Interviewer: What surface does the binder cover on this target, a DUF3343 domain-containing protein from Eubacteriales?

Designer: A nanobody lies across a helix face, a neighbouring strand edge and the C-terminal end. Every structure and binding outcome here is computed, not measured.

Interviewer: The target sequence, possibly one domain of the protein, is: MEKFMFIAFRSREHTVKFFEEMRSRGIVGTVINTPREAEAGCGLSVRFSPRQKNAVLSILERHGFSSFIGVFEATATDGKRFVRPA

The starting nanobody, numbered sequentially rather than by an antibody scheme, is: QVQLVEYGGGSVQAGGYLRLSCVASGSTISIYSVGWYRQAPGKERELVASITFDGRTKYADSVKGRFTISRDNAKNTVYLQMNSLKPEDTAVYYCAASLNIFEIYNYWGQGTQVTVSS

This is the structural model for those sequences.
Amino acid sequence: MEKFMFIAFRSREHTVKFFEEMRSRGIVGTVINTPREAEAGCGLSVRFSPRQKNAVLSILERHGFSSFIGVFEATATDGKRFVRPA
Amino acid sequence: QVQLVEYGGGSVQAGGYLRLSCVASGSTISIYSVGWYRQAPGKERELVASITFDGRTKYADSVKGRFTISRDNAKNTVYLQMNSLKPEDTAVYYCAASLNIFEIYNYWGQGTQVTVSS
């Protein structure tokens, strides 16, 4: 069973900016296509480990992102993926 | 994780007013969207008002014009100002928070009773 989190924005530019802020703080993450299970539209998200949730939320607190959609948790089991909003 | 506690419930006569507070701890409320729900005995829980992290508000038709939701991020608090109260507003009021704009709330307070007598 694999568990990861991702943060979604309506703006691709905001996703890239968020990712760069994570990198500048040494927070490991990956830009991914927003999982369809989130029903958050087509776009990009930043995937990260649940262990880093508080650090990721700190960026959101400090910078404000007007296109923010949500933070999600994904669980992959038996080849199926389940996504729920955080 | 964010924890939420409601304050300000009580008894009031019809036509009166109350202000409920939803005080957050363990995280800053500024990144959360918050909703106020109510549940009367024998009825389903219903959304009364919501406010997004960026300040956009929505109200149930039954309370529009009488209730106002607001946020004070410096005090880590979301308020529900309830004016022109009616007996049908009697319920337990809950605040709830989410890290999304879809009104899918994962964090809930324990609730505060509001009783409006005629």

Do the binder swaps Asn100Trp and Phe102Trp favour or disfavour binding?

Designer: They strongly disfavour it in the prediction. In CDR3, Asn100 only grazes the target, while Phe102 rests on the target's Ala40, Ile69 and Phe72. With two tryptophans no reliable pose emerges, perhaps because of their bulk. The starting design remains the current lead.

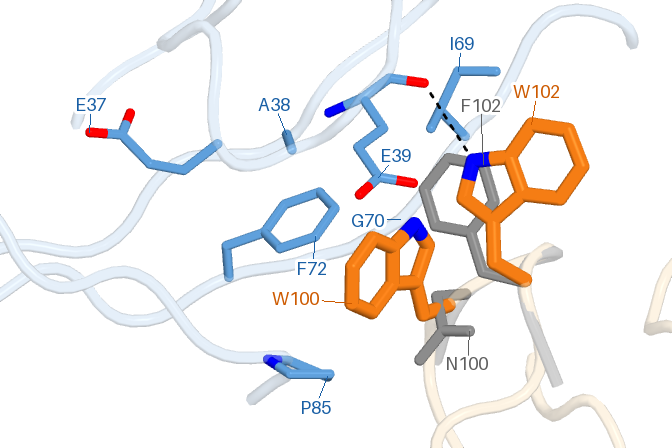
Asn100Trp and Phe102Trp near the target's Ile69, Phe72 and Pro85, with old side chains gray, new ones orange and target residues blue. In every panel, a dashed line is a polar contact in that particular model; the discussion ignores those that don't recur across predictions.

Interviewer: Tell me if Thr28Arg with Asn100Phe compromises binding.

Designer: It doesn't; it strengthens predicted binding, and this becomes the current lead. Arg28 in CDR1 lies against the target's Glu61, as threonine does. Phe100 turns a glancing touch into packing on the target's Ile69, Phe72 and Pro85, although Phe102 loses some contact. Covering that hydrophobic patch plausibly helps, but the swaps share the credit.

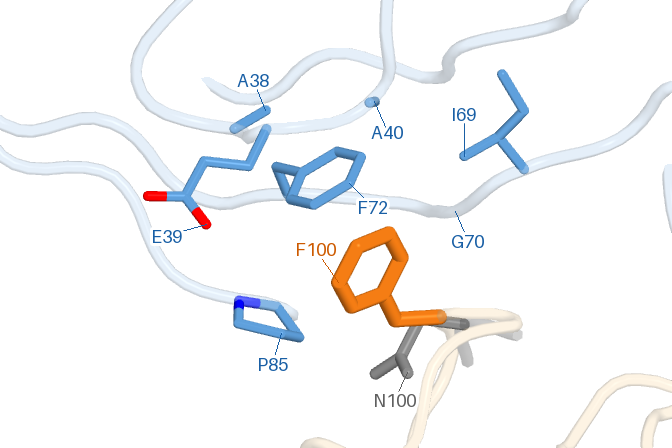
Asn100Phe beside the target's Ile69, Phe72 and Pro85.

Interviewer: Is the Ser98Asp, Tyr107Trp design going to bind worse?

Designer: Yes, much worse by prediction, with no dependable placement. In CDR3, Ser98 has no lasting contact and Tyr107 leans on the target's Ala86. Either the added charge or the larger ring could be responsible.

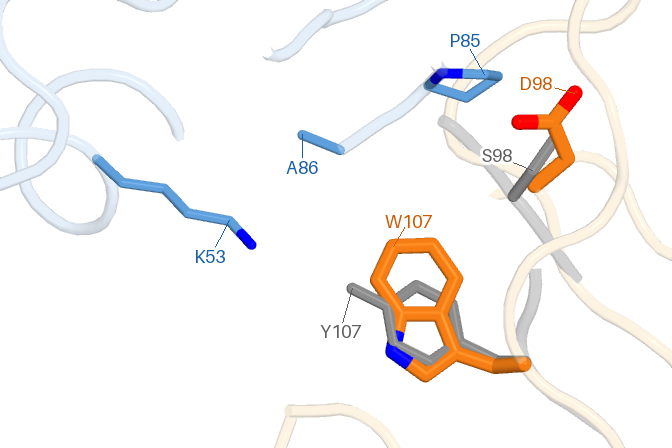
Tyr107Trp and Ser98Asp, overlaid on the earlier pose, with the target's Lys53, Pro85 and Ala86.

Interviewer: What happens to binding with Leu99Ile and Tyr107Leu?

Designer: It likely drops sharply. Leu99 in CDR3 nestles against the target's Leu57 and Val71 and shares a backbone hydrogen bond with Val71. Isoleucine branches nearer the backbone and may fit poorly, while Leu107 removes the ring beside the target's Ala86. The pose becomes uncertain.

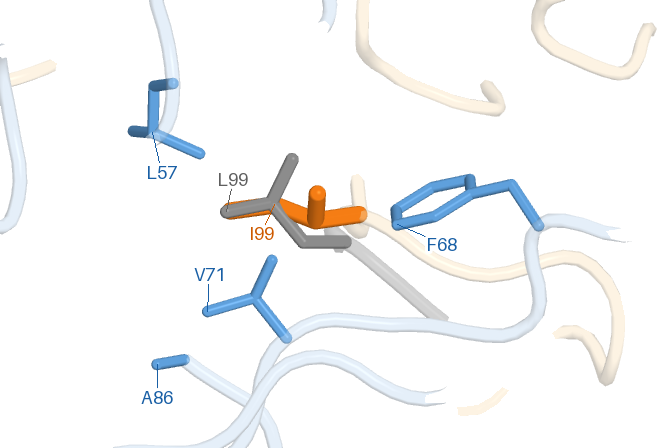
Leu99Ile near the target's Leu57, Val71 and Ala86.

Interviewer: Do Ser27Asp and Ile31Arg improve or worsen binding?

Designer: They worsen it greatly in the model, leaving no convincing pose. In CDR1, Ser27 brushes the target's Glu61, and Ile31 sits on the helix at Leu57, Leu60 and Glu61. Aspartate may repel the glutamate, and arginine puts charge against the leucines.

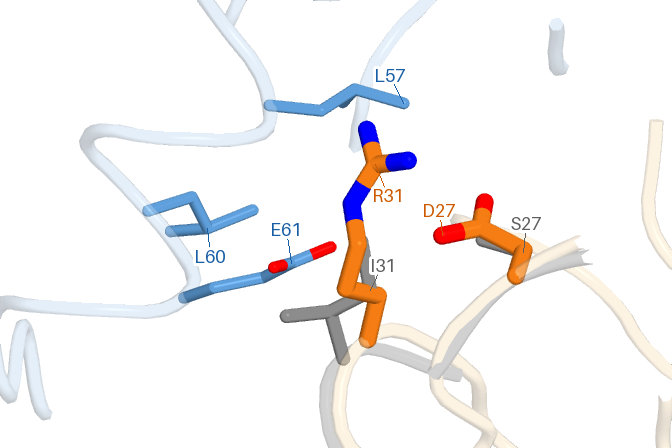
Ile31Arg and Ser27Asp, overlaid on the earlier pose, by the target's Leu57, Leu60 and Glu61.

Interviewer: Comment on Ile31Asp with Leu99Ala.

Designer: The pair heavily disfavours predicted binding, and the binder finds no clear position. Both original side chains touch the target's Leu57. Making one charged and shortening the other probably strips away that hydrophobic cover.

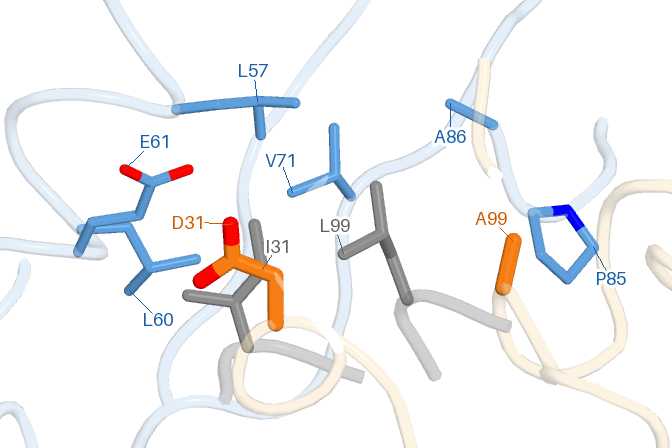
Leu99Ala and Ile31Asp, overlaid on the earlier pose, near the target's Leu57, Leu60 and Val71.

Interviewer: Do Phe100Asn and Ile101Arg compromise binding?

Designer: Yes, predicted binding is compromised. Asn100 keeps the target's Pro85 and hydrogen-bonds to Ala86's backbone, but gives up Ile69 and Phe72. Arg101 retains isoleucine's packing and backbone bond with the target's Ile69, yet brings positive charge near the target's Arg10. Both lost packing and repulsion may contribute.

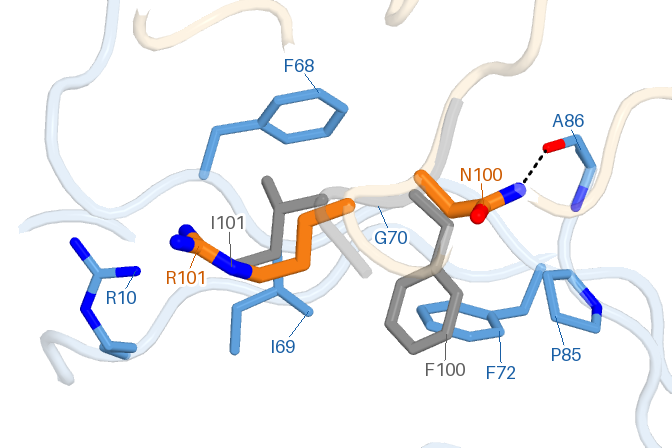
Phe100Asn and Ile101Arg with the target's Arg10, Ile69, Phe72 and Pro85.

Interviewer: Will the Phe53Trp, Tyr107His design bind worse?

Designer: No, about equally in the prediction, so the current lead stands. In CDR2, Trp53 keeps phenylalanine's contact with the target's Phe68, adds a hydrogen bond to its backbone and reaches Ser66. His107 only skims the target's Ala86, where tyrosine packs. Gain and loss may cancel.

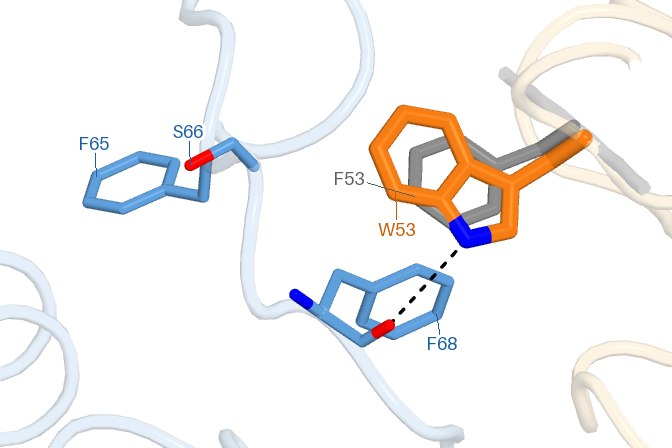
Phe53Trp beside the target's Ser66 and Phe68.

Interviewer: What happens to binding with Ile104Arg?

Designer: It likely goes up, making this the current lead. Ile104 in CDR3 hardly reaches the target's Pro85. Arginine lies against that proline and forms a salt bridge with the target's Glu39, while Phe100 gains contact with Ala40. A long side chain with a charged tip seems to suit this mixed surface.

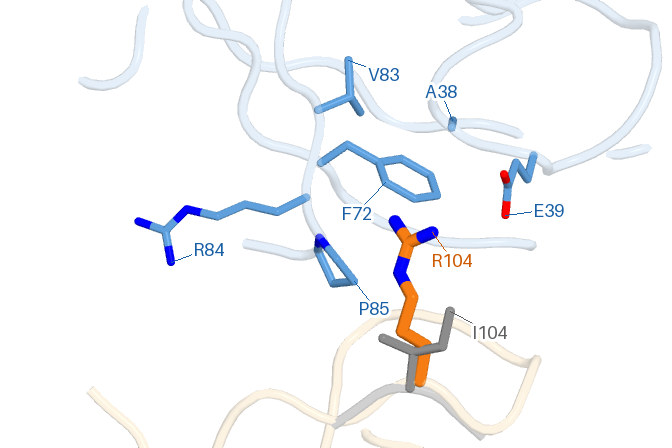
Ile104Arg near the target's Glu39 and Pro85.

Interviewer: Can you tell me whether Arg56Ser with Ile101Leu improves or worsens binding?

Designer: It worsens the prediction considerably. Neither residue at CDR2 position 56 holds the target steadily, and Leu101 keeps isoleucine's packing and backbone bond with the target's Ile69. Phe100 loses the target's Ala40, but the contacts hardly explain so large a drop.

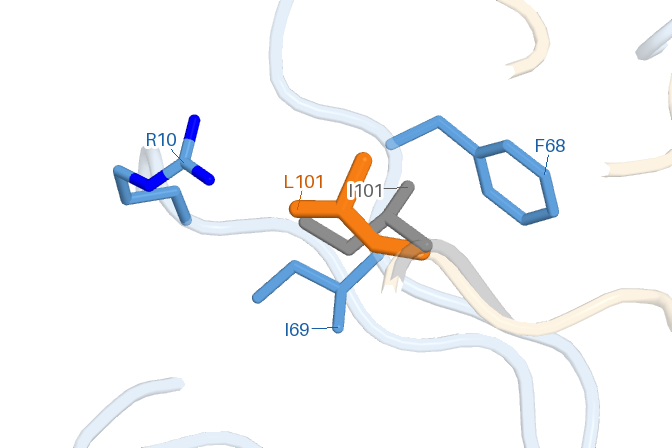
Ile101Leu with the target's Arg10, Phe68 and Ile69.

Interviewer: Do Arg28Glu and Ile31Ser favour or disfavour binding?

Designer: They are predicted to disfavour it severely, with no trustworthy pose. Glu28 puts a negative charge where arginine meets the target's Glu61, and small, polar Ser31 probably cannot cover the helix leucines as isoleucine does.

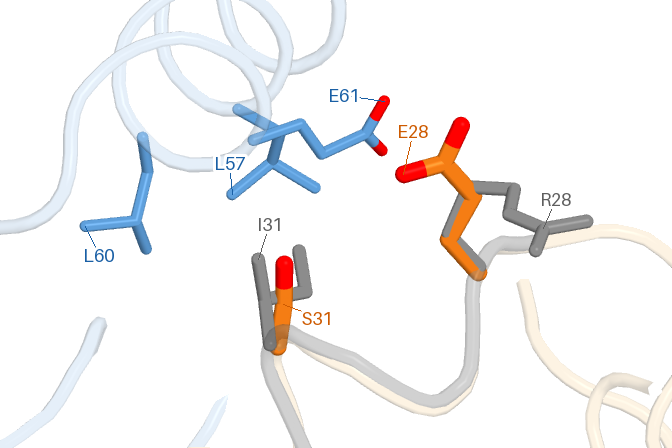
Ile31Ser and Arg28Glu, overlaid on the earlier pose, by the target's Leu57, Leu60 and Glu61.

Interviewer: Tell me if Arg28Lys with Phe100Ala compromises binding.

Designer: Yes, badly, according to the model. Lys28 still rests on the target's Glu61. Ala100 keeps the target's Phe72 and Pro85 but loses Ala40 and Ile69, and Arg104's salt bridge disappears. I suspect the missing ring, though neither swap is isolated.

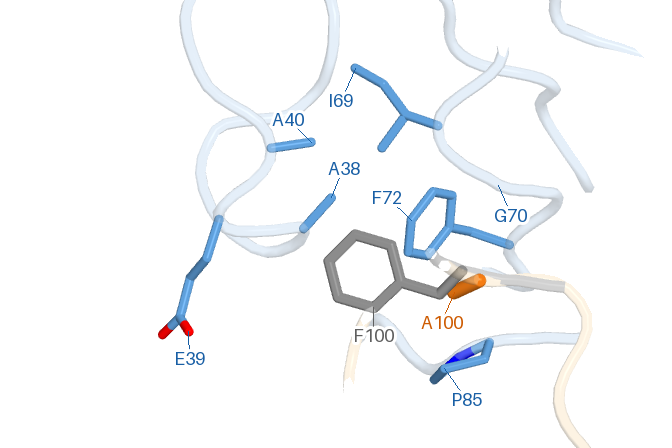
Phe100Ala among the target's Ala40, Ile69, Phe72 and Pro85.

Interviewer: Is Ile101Leu alone going to bind worse?

Designer: Yes, it is predicted to. The contacts with the target's Ile69 persist, and Phe100 again loses Ala40, so the different branching may nudge the loop. The drop is smaller than with Arg56Ser included, suggesting that Arg56 matters despite lacking a steady contact.

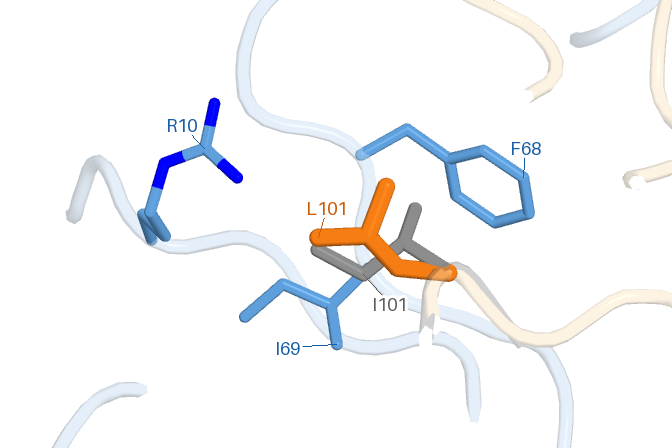
Ile101Leu alone, beside the target's Arg10, Phe68 and Ile69.

Interviewer: What happens with Leu99Asp?

Designer: Binding likely falls steeply, and no credible pose remains. Leucine fits among the target's Leu57, Val71 and Ala86, where burying a carboxylate would be costly. This single swap shows how much the prediction depends on position 99.

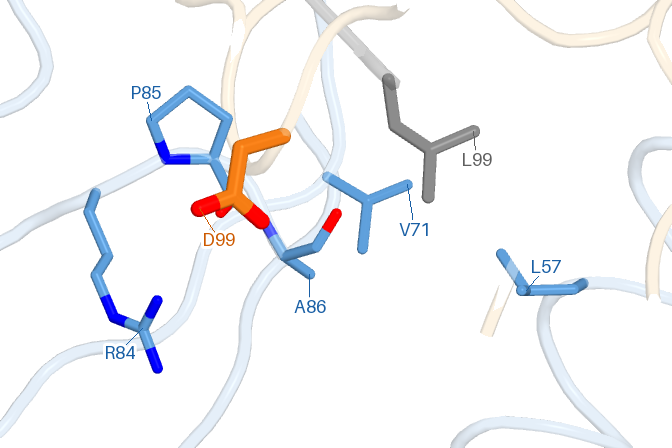
Leu99Asp, overlaid on the earlier pose, near the target's Leu57, Val71 and Ala86.

Interviewer: Do Leu99Pro and Asn106Phe improve or worsen binding?

Designer: They worsen it markedly in the prediction, which cannot place the binder reliably. Proline has no amide hydrogen, so it may break the backbone pairing with the target's Val71. In CDR3, Phe106 cannot reproduce asparagine's side-chain hydrogen bond to the backbone of the target's Pro85.

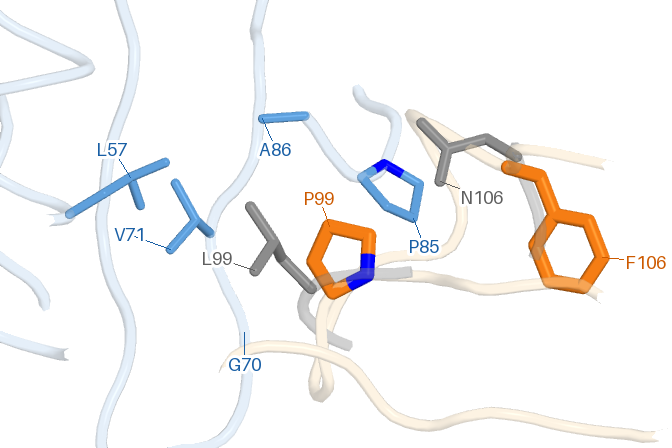
Leu99Pro and Asn106Phe, overlaid on the earlier pose, with the target's Val71, Pro85 and Ala86.

Interviewer: Comment on Phe100Pro with Arg104Lys.

Designer: They strongly disfavour modelled binding, and the pose shifts. Pro100 touches the target's Phe68 and Ile69, abandoning Ala40, Phe72 and Pro85. Lys104 keeps neither of arginine's partners, and Leu99 loses its backbone bond to the target's Val71. Proline may distort the loop, though lysine could contribute.

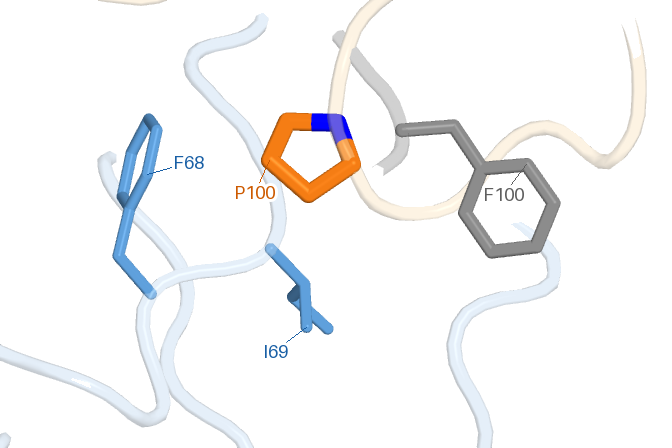
Phe100Pro by the target's Phe68 and Ile69, with the old binder overlaid on the new pose.

Interviewer: Does Ile101Leu with Glu103Gly compromise binding?

Designer: It doesn't; predicted binding strengthens, and this becomes the current lead. Leu101 holds the target's Ile69 as before. Glu103 has no stable partner, and glycine just grazes the target's Pro85. Arg104 loses its salt bridge, but Ser27 and Arg28 gain hydrogen bonds to the target's Glu61, and Phe53 reaches Ile69. Since Ile101Leu alone does worse, Glu103Gly makes the difference, perhaps by letting CDR3 relax.

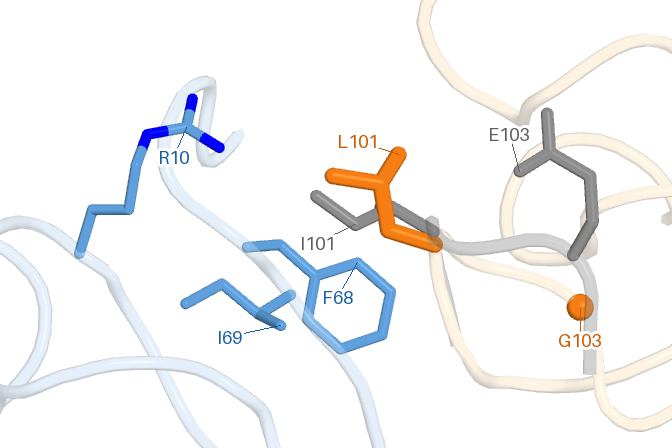
The Ile101Leu, Glu103Gly design near the target's Arg10, Phe68 and Ile69.

Interviewer: Will the Phe53Tyr, Phe100Tyr design bind worse?

Designer: Yes, far worse by prediction, with the placement left in doubt. Phe53 covers the target's Phe68 and Ile69, and Phe100 covers Ile69, Phe72 and Pro85. Each swap adds a hydroxyl that may lack room or a partner.

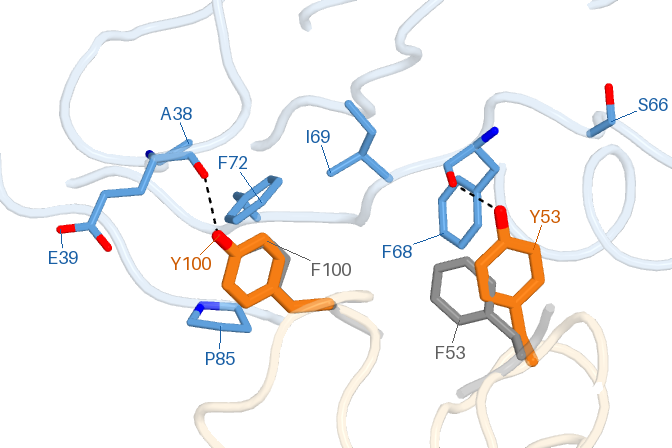
Phe100Tyr and Phe53Tyr around the target's Phe68, Ile69, Phe72 and Pro85.

Interviewer: Which design is best overall?

Designer: The one carrying Thr28Arg, Asn100Phe, Ile101Leu, Glu103Gly and Ile104Arg. It is predicted to bind far better than the start, with a confidently modelled interface.

Its sequence is: QVQLVEYGGGSVQAGGYLRLSCVASGSRISIYSVGWYRQAPGKERELVASITFDGRTKYADSVKGRFTISRDNAKNTVYLQMNSLKPEDTAVYYCAASLFLFGRYNYWGQGTQVTVSS

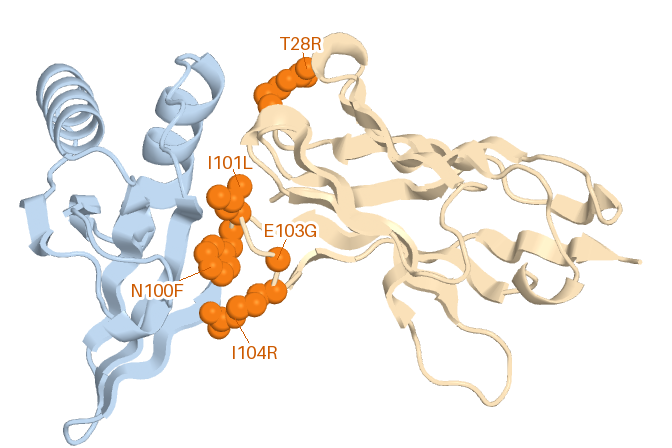
The whole final complex, with the target pale blue, the binder pale orange and side chains that differ from the start as orange spheres.

Interviewer: So what does this target want from a binder?

Designer: The predictions favour backbone pairing from binder positions 99 and 101 to the target's Val71 and Ile69, surrounded by hydrophobic side chains. Leu99 and Ile31 cover the helix leucines, Phe100 spans the target's Ile69, Phe72 and Pro85, and an aromatic ring at 53 meets Phe68. Leucine at 101 is favoured only alongside glycine at 103.

Polar groups suit the rim: Ser27 and Arg28 by the target's Glu61, Asn106 and Tyr107 at its C-terminal end, and Arg104, which finally packs on the target's Pro85 and bonds to Val83's backbone. Arg56 seems worth keeping.

The predictions argue most directly against aspartate at 99. From paired swaps, they also caution against polar residues at 31, acids near the target's Glu61, arginine at 101, proline at 99 or 100, and shrinking or enlarging Phe100.